A nanobody against a tetratricopeptide repeat protein from Aquimarina

Target sequence, possibly a single domain of the protein: MKKTFFLVLFIIVYACNNSAQKKEAKIDIKKYESLIETGTLAMTNSKVEEAINSFQQAISIDSSKTIGYYRLGVTQGVLCNQGDNSYCQKALANFKKILDKDSDYEKISYNIGIIHFNQKRYNDALLFFNKAIIKDSLDIDYYINRGFTKLNLKDTIGSCLDFKKAYSLGDSEAKSLVEEFCKN

Starting nanobody: QVQLVESGGGLVQAGGSLRLSCAASGRYADYYNMGWFRQAPGKEREIVGAIDNGGTDTYYADSVRGRVTISRDYAQNTVYLQMNSLKPEDTAVYYCAAAYINEDKISKFGYTIKYWGQGTQVTVSS

Predicted complex (target, then binder):
């Protein structure tokens, strides 16, 4: 009788704790999603600091999710591209959190390549744009950015081929790049 | 293709200040280095200064060094030329220009200008 009573009590306590944990997890999921939406809206309105704050809060609620790190990294990348070098390393750190879990997440290799390009690390930029093109060989912007990367590496033949590829993929404005950089 | 439109020119007294703006448009405009040239009546066009596409490397001609500042706003895709302590010899048509420079120093801006603006007149009276 006493052994059976303790077993039933243990099962009841275990079930109650599981129900409370599921409720709290459900609230956290909703909070996380709301913060991602708020941060995304702030970016649409060019409110970059508000976006960073929202994405950081989302990560603090659930650091296992990829979306928060990706969105934060992209947002910090905008500040990096505007000349604030402190955000370049922050963006790369957030992207590194994703690479260990899902190296194919969205446009992650492309975004890393852009950070390296803006930091004038053209060999690293080339590596990541090559990875991006392997995953999506039809993205015009990947060829444009690889083309400019190759120009900075003195690979004029390779840059010309990349600009021609962008033009062939439907970027009519790339014709001017072909005319400028495909001489001889 | 890059298009460049200058504004902010006008008449100013010697010792005064003026800020010129150059709005750049075109799909690939951000990849180009940008700068300012000027041409006084009867003189050849000369560089005033340049800023790289990253916004961190600048070049100024000796004739204006210390009196001008070039800055770039990527959100508006606009380059500014702030001119201070203006002199009558600064009277010229000021042109915005764009060129690509392979990883090279911005001091090489002007070797291969690809795009020019229409120009804006600056007149400095004594």
């Amino acid at each position: 009788m006493k052994k059976t009573f303790f077993l039933v009590l243990f099962i009841i306590v275990y079930a109650c704790n599981n129900s409370a944990q599921k409720k709290e997890a459900k609230i956290d999921i909703k909070k996380y999603e709301s913060l991602i939406e708020t941060g995304t809206l702030a970016m649409t309105n060019s409110k970059v600091e508000e976006a960073i704050n929202s994405f950081q809060q989302a990560i603090s609620i659930d650091s296992s999710k990829t979306i928060g790190y990706y969105r934060l990294g992209v947002t910090q990348g905008v500040l990096c591209n505007q000349g604030d070098n402190s955000y370049c390393q922050k963006a790369l750190a957030n992207f590194k959190k994703i690479l260990d879990k899902d190296s194919d997440y969205e446009k992650i290799s492309y975004n890393i390549g852009i950070i390296h390009f803006n930091q004038k690390r053209y060999n690293d930029a080339l590596l990541f744009f090559n990875k991006a093109i392997i995953k999506d060989s039809l993205d015009i912007d990947y060829y444009i950015n690889r083309g400019f990367t190759k120009l900075n590496l003195k690979d004029t033949i390779g840059s010309c081929l990349d600009f021609k590829k962008a033009y062939s993929l439907g970027d009519s404005e790339a014709k001017s790049l072909v005319e400028e950089f495909c001489k001889n | 293709q890059v298009q460049l439109v200058e504004s902010g020119g006008g008449l100013v007294q010697a010792g005064g200040s003026l800020r010129l703006s150059c709005a750049a448009s075109g799909r690939y405009a951000d990849y180009y280095n940008m700068g300012w040239f000027r041409q006084a009546p009867g003189k050849e066009r000369e560089i005033v200064g340049a800023i790289d596409n990253g916004g961190t490397d600048t070049y100024y001609a000796d004739s204006v060094r210390g009196r001008v500042t070039i800055s770039r706003d990527y959100a508006q895709n606009t380059v500014y030329l702030q001119m201070n302590s203006l002199k009558p010899e600064d009277t010229a048509v000021y042109y915005c220009a764009a060129a690509y420079i392979n990883e090279d120093k911005i001091s090489k801006f002007g070797y291969t200008i690809k795009y020019w603006g229409q120009g804006t007149q600056v007149t400095v009276s004594s």

The site was mostly helical, with a hydrophobic patch (Phe117, Ile144, Phe148, Leu151, Leu177, Phe181) among asparagines and charged residues. Residues are numbered sequentially along each chain, not by an antibody scheme. All structures and effects on binding described here were computed, not measured.

The starting nanobody laid Tyr28 and Tyr31 of CDR1 and Tyr100 of CDR3 against this patch. Its Arg27 formed salt bridges with target Asp141 and Asp171, and its Asp52 with target Lys120.

The first candidate combined Tyr32Met, Asp52Glu and Tyr100Met, and predicted binding was greatly reduced. No reliable pose emerged. Tyr32 had hydrogen-bonded to target Glu180, while Tyr100 had rested on Phe148, Leu151 and Phe181 and hydrogen-bonded to Asn152. Methionine offers neither ring nor hydroxyl, and glutamate lengthened the partner of Lys120, but these effects could not be separated.

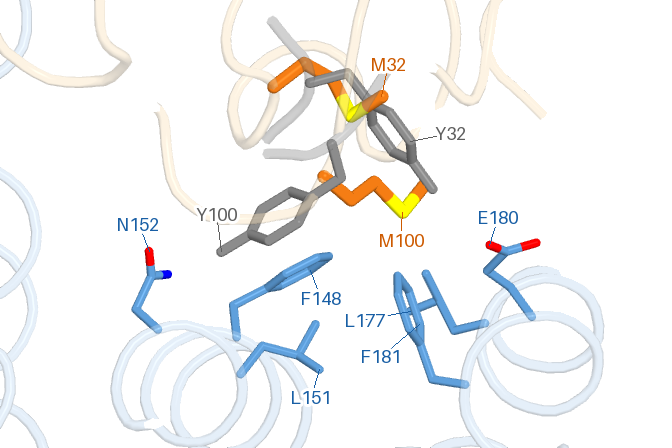
Tyr100Met and Tyr32Met near target Phe148, Glu180 and Phe181, with old side chains gray, new ones orange and target residues blue. In every panel, a dashed line is a polar contact in that particular model; the text goes by what most predictions agree on, which may be fewer bonds.

With Asn53Phe in CDR2, the nanobody was predicted to bind far worse. Asn53 had made no stable contact, and the mutant could not be placed with confidence, so the contacts left the loss unexplained.

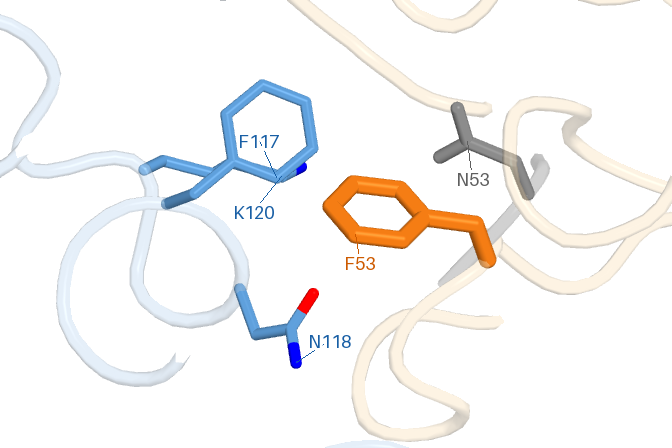
Asn53Phe beside target Phe117, Asn118 and Lys120.

Phe109Asp in CDR3 weakened the modelled interaction. Phe109 had no lasting contact with the target, yet the pose became uncertain. The ring may have supported the loop's own fold, which a small charged group would do poorly.

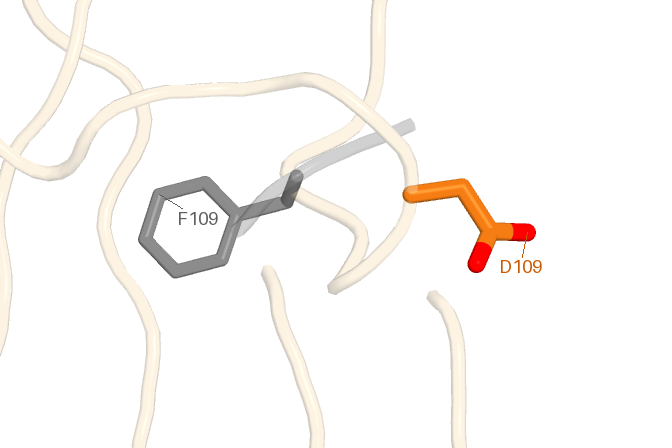
Phe109Asp overlaid on the earlier pose, with no target residue close enough to show.

Thr56Ser in CDR2 left predicted binding essentially unchanged. Neither side chain engaged the target, although elsewhere binder Glu103 stopped packing against Asn152. The mutation was not kept.

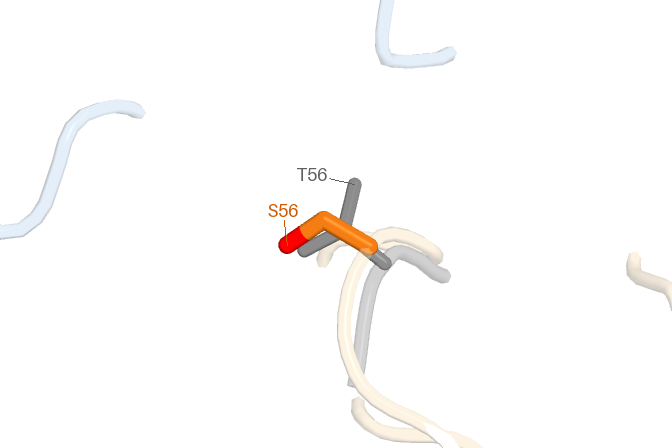
Thr56Ser, with no target residue within drawing range.

Lys114Arg in CDR3 also made little difference to predicted affinity. Lysine had lain against target Glu180, and arginine added a salt bridge to it, perhaps too exposed to water to be worth much. Lys114 was retained.

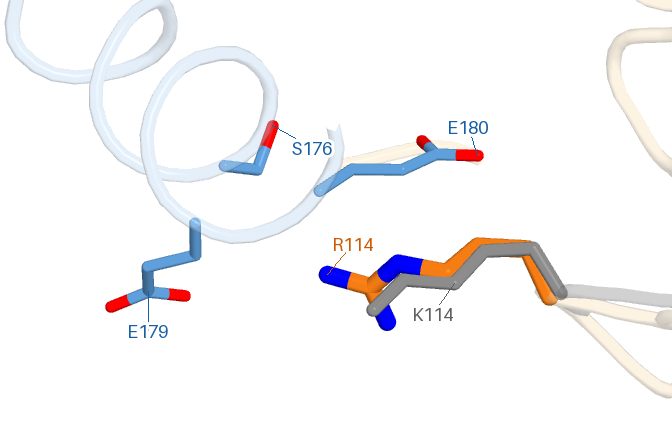
Lys114Arg near target Ser176, Glu179 and Glu180.

A candidate carrying Tyr28Val, Tyr100Arg and Asn102Ser was much less likely to bind, by the model, and had no dependable pose. Tyr28 had covered target Ile144 and Leu177 and hydrogen-bonded to Asp171, whereas Asn102 in CDR3 had only grazed the target. Shrinking one tyrosine and replacing another with a charge on the hydrophobic patch were plausible causes, though neither was isolated.

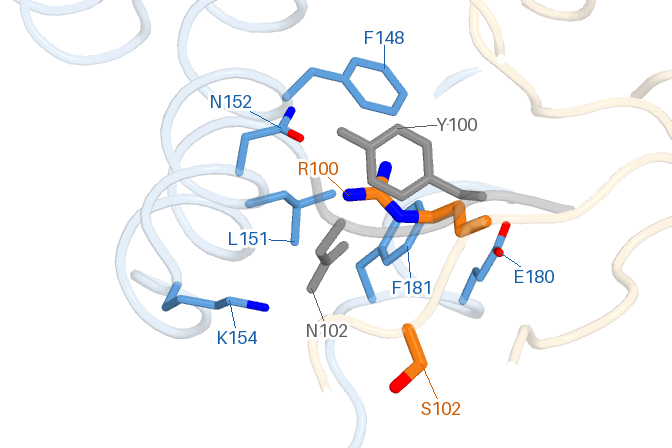
Tyr100Arg and Asn102Ser overlaid on the earlier pose, near target Phe148, Leu151, Asn152 and Phe181.

Predicted affinity decreased sharply with Tyr31Trp, Tyr32Phe and Lys114Arg, and the pose was again unresolved. Tyr31 had packed against target Ile144 and Phe148 and hydrogen-bonded to Asn145. Since Arg114 alone was tolerated, suspicion fell on the bulkier ring at 31 or the missing hydroxyl at 32.

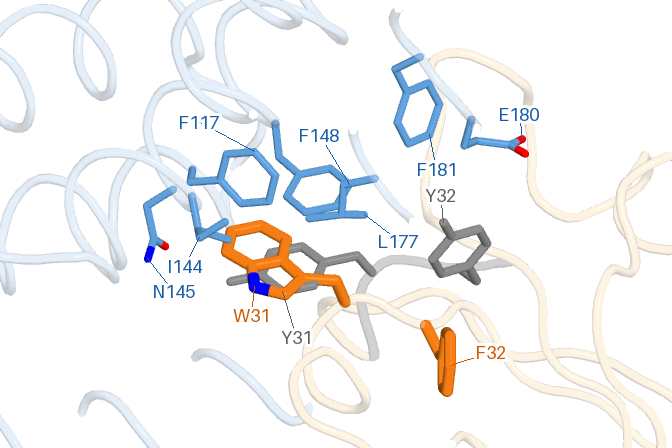
Tyr31Trp and Tyr32Phe near target Ile144, Asn145, Phe148 and Glu180.

Asp30Arg, Gly54Asn and Glu103Gly together improved predicted binding. In CDR2, Gly54 had only brushed target Gly83, whereas Asn54 lay against Asn118 and hydrogen-bonded to its backbone. In CDR1, Arg30 lightly touched Asn145, where aspartate had held no contact. In CDR3, Gly103 preserved the backbone hydrogen bond to Asn152, and elsewhere binder Asp57 gained a salt bridge to Lys120. No single mutation could be credited, and all three passed into the best design so far.

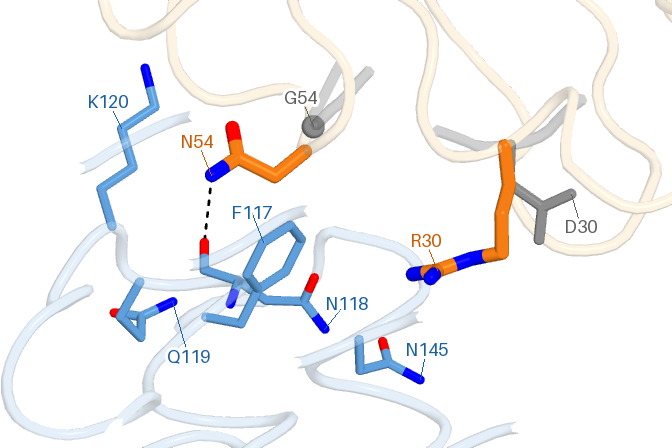
Gly54Asn and Asp30Arg near target Asn118, Lys120 and Asn145.

On this background, Tyr100Phe left the modelled interaction about as strong as before. Hydrogen bonds to target Asn152 and the Phe148 backbone disappeared, but the ring still packed against Phe148, Leu151 and Phe181. The ring therefore seemed to matter more than the hydroxyl. Tyr100 stayed.

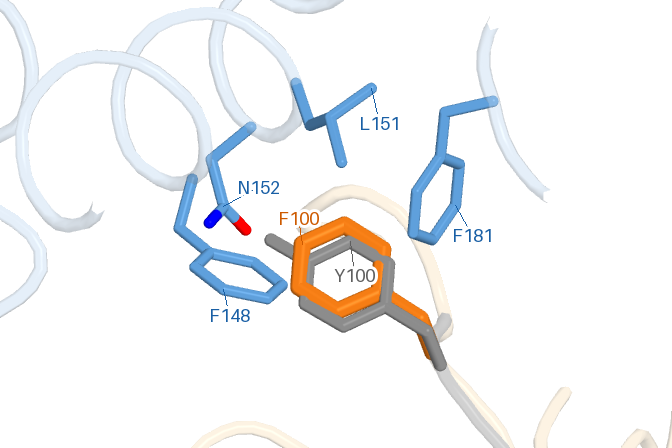
Tyr100Phe among target Phe148, Leu151, Asn152 and Phe181.

Tyr28Ser greatly reduced predicted binding, leaving no convincing pose. Serine retained a hydroxyl, but was probably too short to reach target Asp171 or to cover Ile144, Glu173 and Leu177 as tyrosine had.

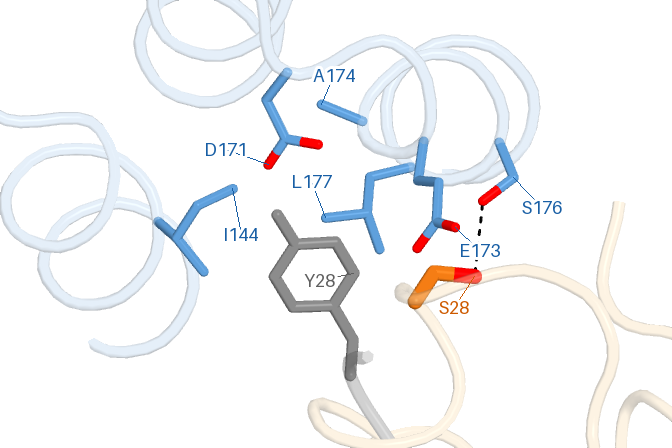
Tyr28Ser near target Ile144, Asp171, Glu173 and Leu177.

The combination of Arg27Lys, Tyr31Asp and Tyr100Phe was predicted to bind far worse and gave no trustworthy pose. Phe100 had been neutral alone, which pointed to CDR1. Lysine may have bridged target Asp141 and Asp171 less well than arginine's broad guanidinium group, and aspartate put a charge where a ring had met Phe117, Ile144 and Phe148.

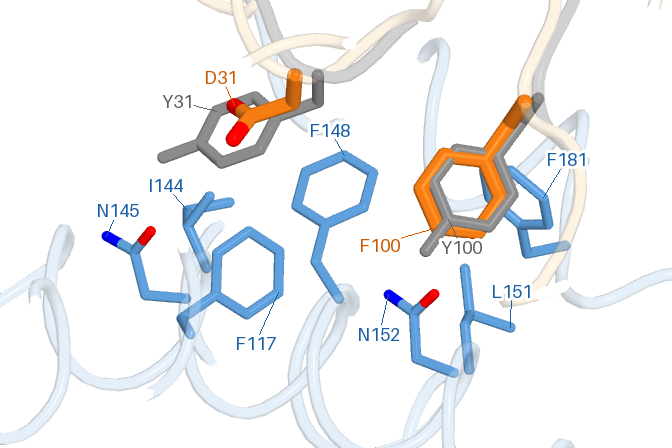
Tyr100Phe and Tyr31Asp near target Phe117, Ile144, Phe148 and Phe181.

With Tyr31Glu alone, the modelled interaction became much weaker. The complex could not be confidently modelled. Tyrosine had combined nonpolar packing with a hydrogen bond to target Asn145, and a flexible carboxylate presumably suited that largely hydrophobic surface badly.

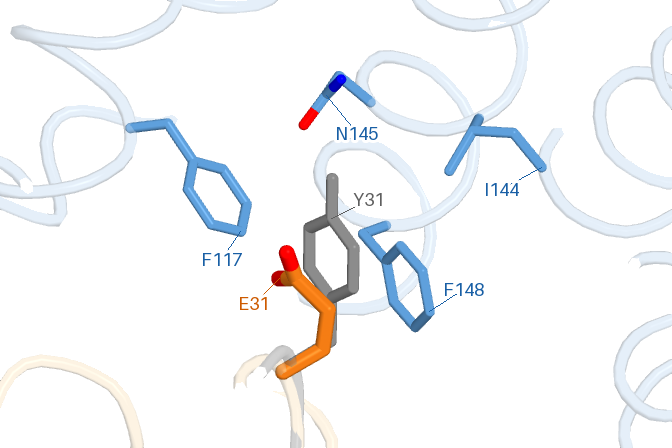
Tyr31Glu facing target Phe117, Ile144, Asn145 and Phe148.

Ile101Ala in CDR3 increased predicted affinity. Both residues merely skimmed the target around Asn152, and the larger changes lay elsewhere. Binder Tyr28 gained packing against Phe148, and Tyr100 against Leu177 and Glu180, while Tyr32 lost its hold on Glu180 and Tyr31 its packing against Asn145. Removing a branched side chain may have let the rings settle more closely onto the patch. Ala101 was carried forward.

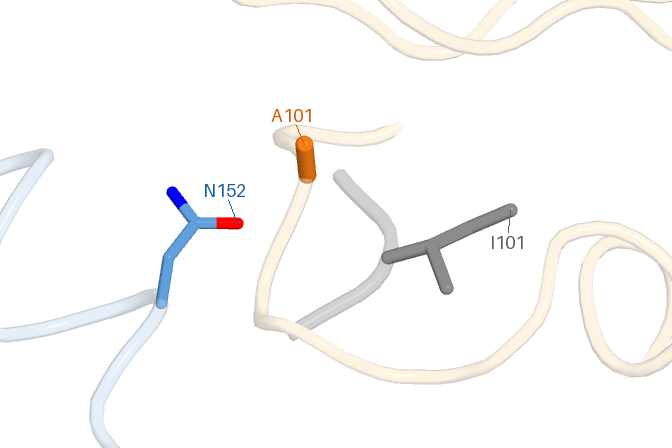
Ile101Ala beside target Asn152.

Tyr31Asn, Asn102Thr and Lys105Gly made the nanobody much less likely to bind, by the model. Asn31 still met target Phe148 but lost Phe117, Ile144 and the hydrogen bond to Asn145. Thr102 kept a backbone hydrogen bond to Lys154 and traded Leu151 for Phe181, while position 105 in CDR3 remained out of contact. Contacts also shifted elsewhere, but the missing ring was the likeliest cause, given Tyr31Glu.

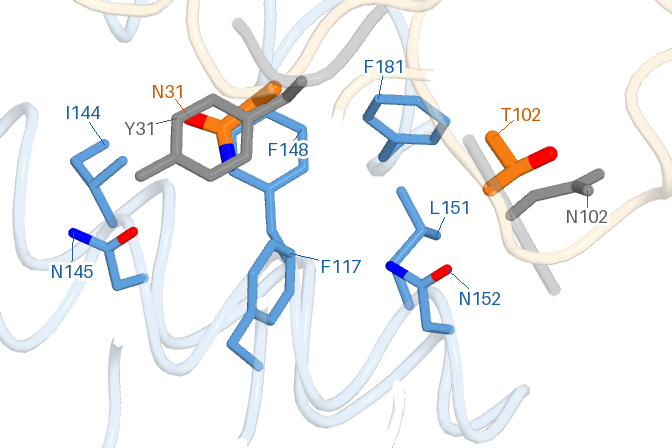
Tyr31Asn and Asn102Thr near target Phe117, Ile144, Phe148, Leu151 and Phe181.

Predicted binding was reduced by Asp57Gln in CDR2. The salt bridge to target Lys120 gave way to a glancing contact, and binder Tyr115 lost a hydrogen bond to Glu180. A neutral amide apparently could not replace the negative charge.

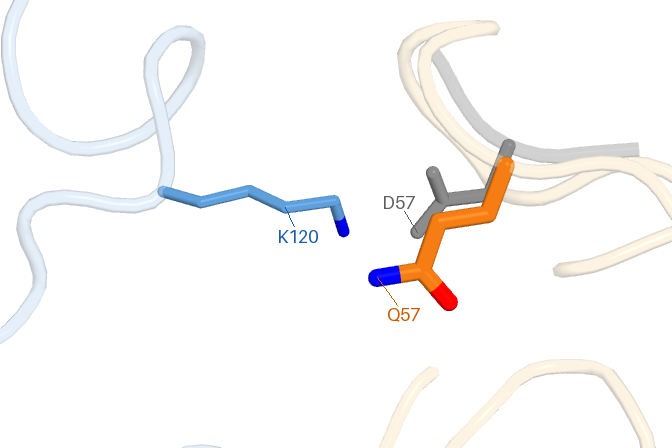
Asp57Gln beside target Lys120.

Asn53Phe, now made on the best design so far, strengthened the modelled interaction and was kept. Asn53 had scarcely reached target Phe117, whereas the ring packed against Phe117, Asn118 and Lys120. The same mutation had been strongly unfavorable in the starting nanobody. The intervening mutations, perhaps including the neighboring Asn54, may have positioned CDR2 so that a ring could fit.

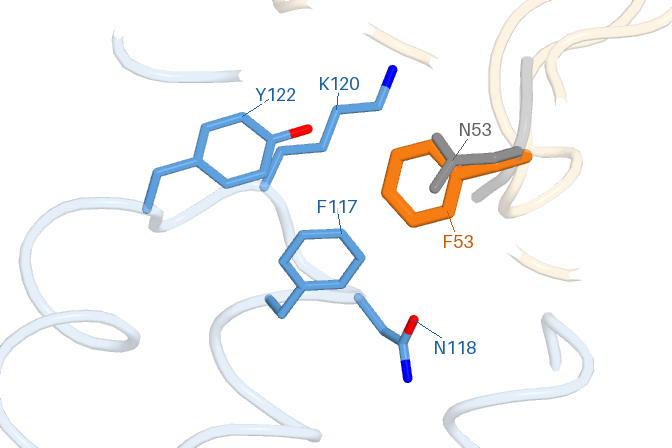
Asn53Phe near target Phe117, Asn118, Lys120 and Tyr122.

Tyr28Val on its own caused a large decrease in predicted affinity, and no secure pose remained. Tyr28 had by then spanned target Ile144, Phe148, Glu173, Ala174 and Leu177, with hydrogen bonds to Asp171 and the Ala174 backbone. Since both polar serine and nonpolar valine fared badly, the position seemed to need tyrosine's size and reach.

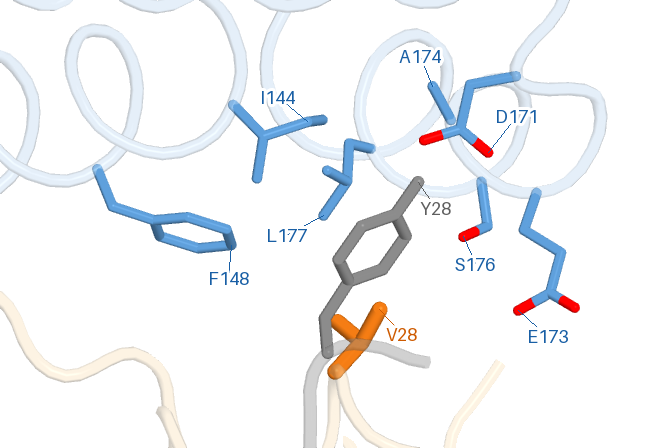
Tyr28Val overlaid on the earlier pose, near target Ile144, Phe148, Asp171 and Leu177.

The best design overall carried Asp30Arg, Asn53Phe, Gly54Asn, Ile101Ala and Glu103Gly. It was predicted to bind far better than the starting nanobody, with a confidently modelled interface.

Final nanobody: QVQLVESGGGLVQAGGSLRLSCAASGRYARYYNMGWFRQAPGKEREIVGAIDFNGTDTYYADSVRGRVTISRDYAQNTVYLQMNSLKPEDTAVYYCAAAYANGDKISKFGYTIKYWGQGTQVTVSS

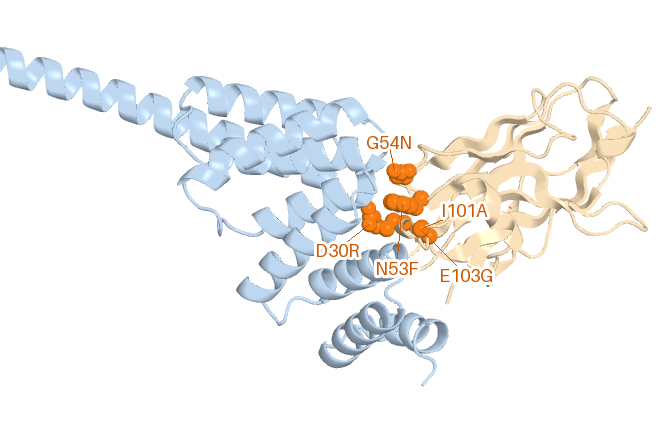
The final complex, with the target pale blue, the binder pale orange and side chains that differ from the start as orange spheres.

The predictions favored aromatic side chains across the target's hydrophobic patch: tyrosine at binder positions 28 and 31, reaching Asp171 and Asn145 at its edges, and tyrosine or phenylalanine at 100, over Phe148 and Phe181. Phenylalanine at 53 extended this cover to Phe117, but only in the altered background that included Arg30 and Asn54, both ultimately hydrogen-bonded to target Asn118.

Around the rim, the favored design paired binder Arg27 with target Asp141 and Asp171, Asp52 with Lys120, and Asp104 with Lys154, though none of these was tested alone. Aspartate was preferred to glutamine at 57, even though its salt bridge was not seen in the final model. Small residues at 101 and 103 accompanied backbone hydrogen bonds from CDR3 to target Asn152. The predictions argued against small side chains at 28, acidic or short polar ones at 31, and aspartate in place of Phe109, despite its distance from the target.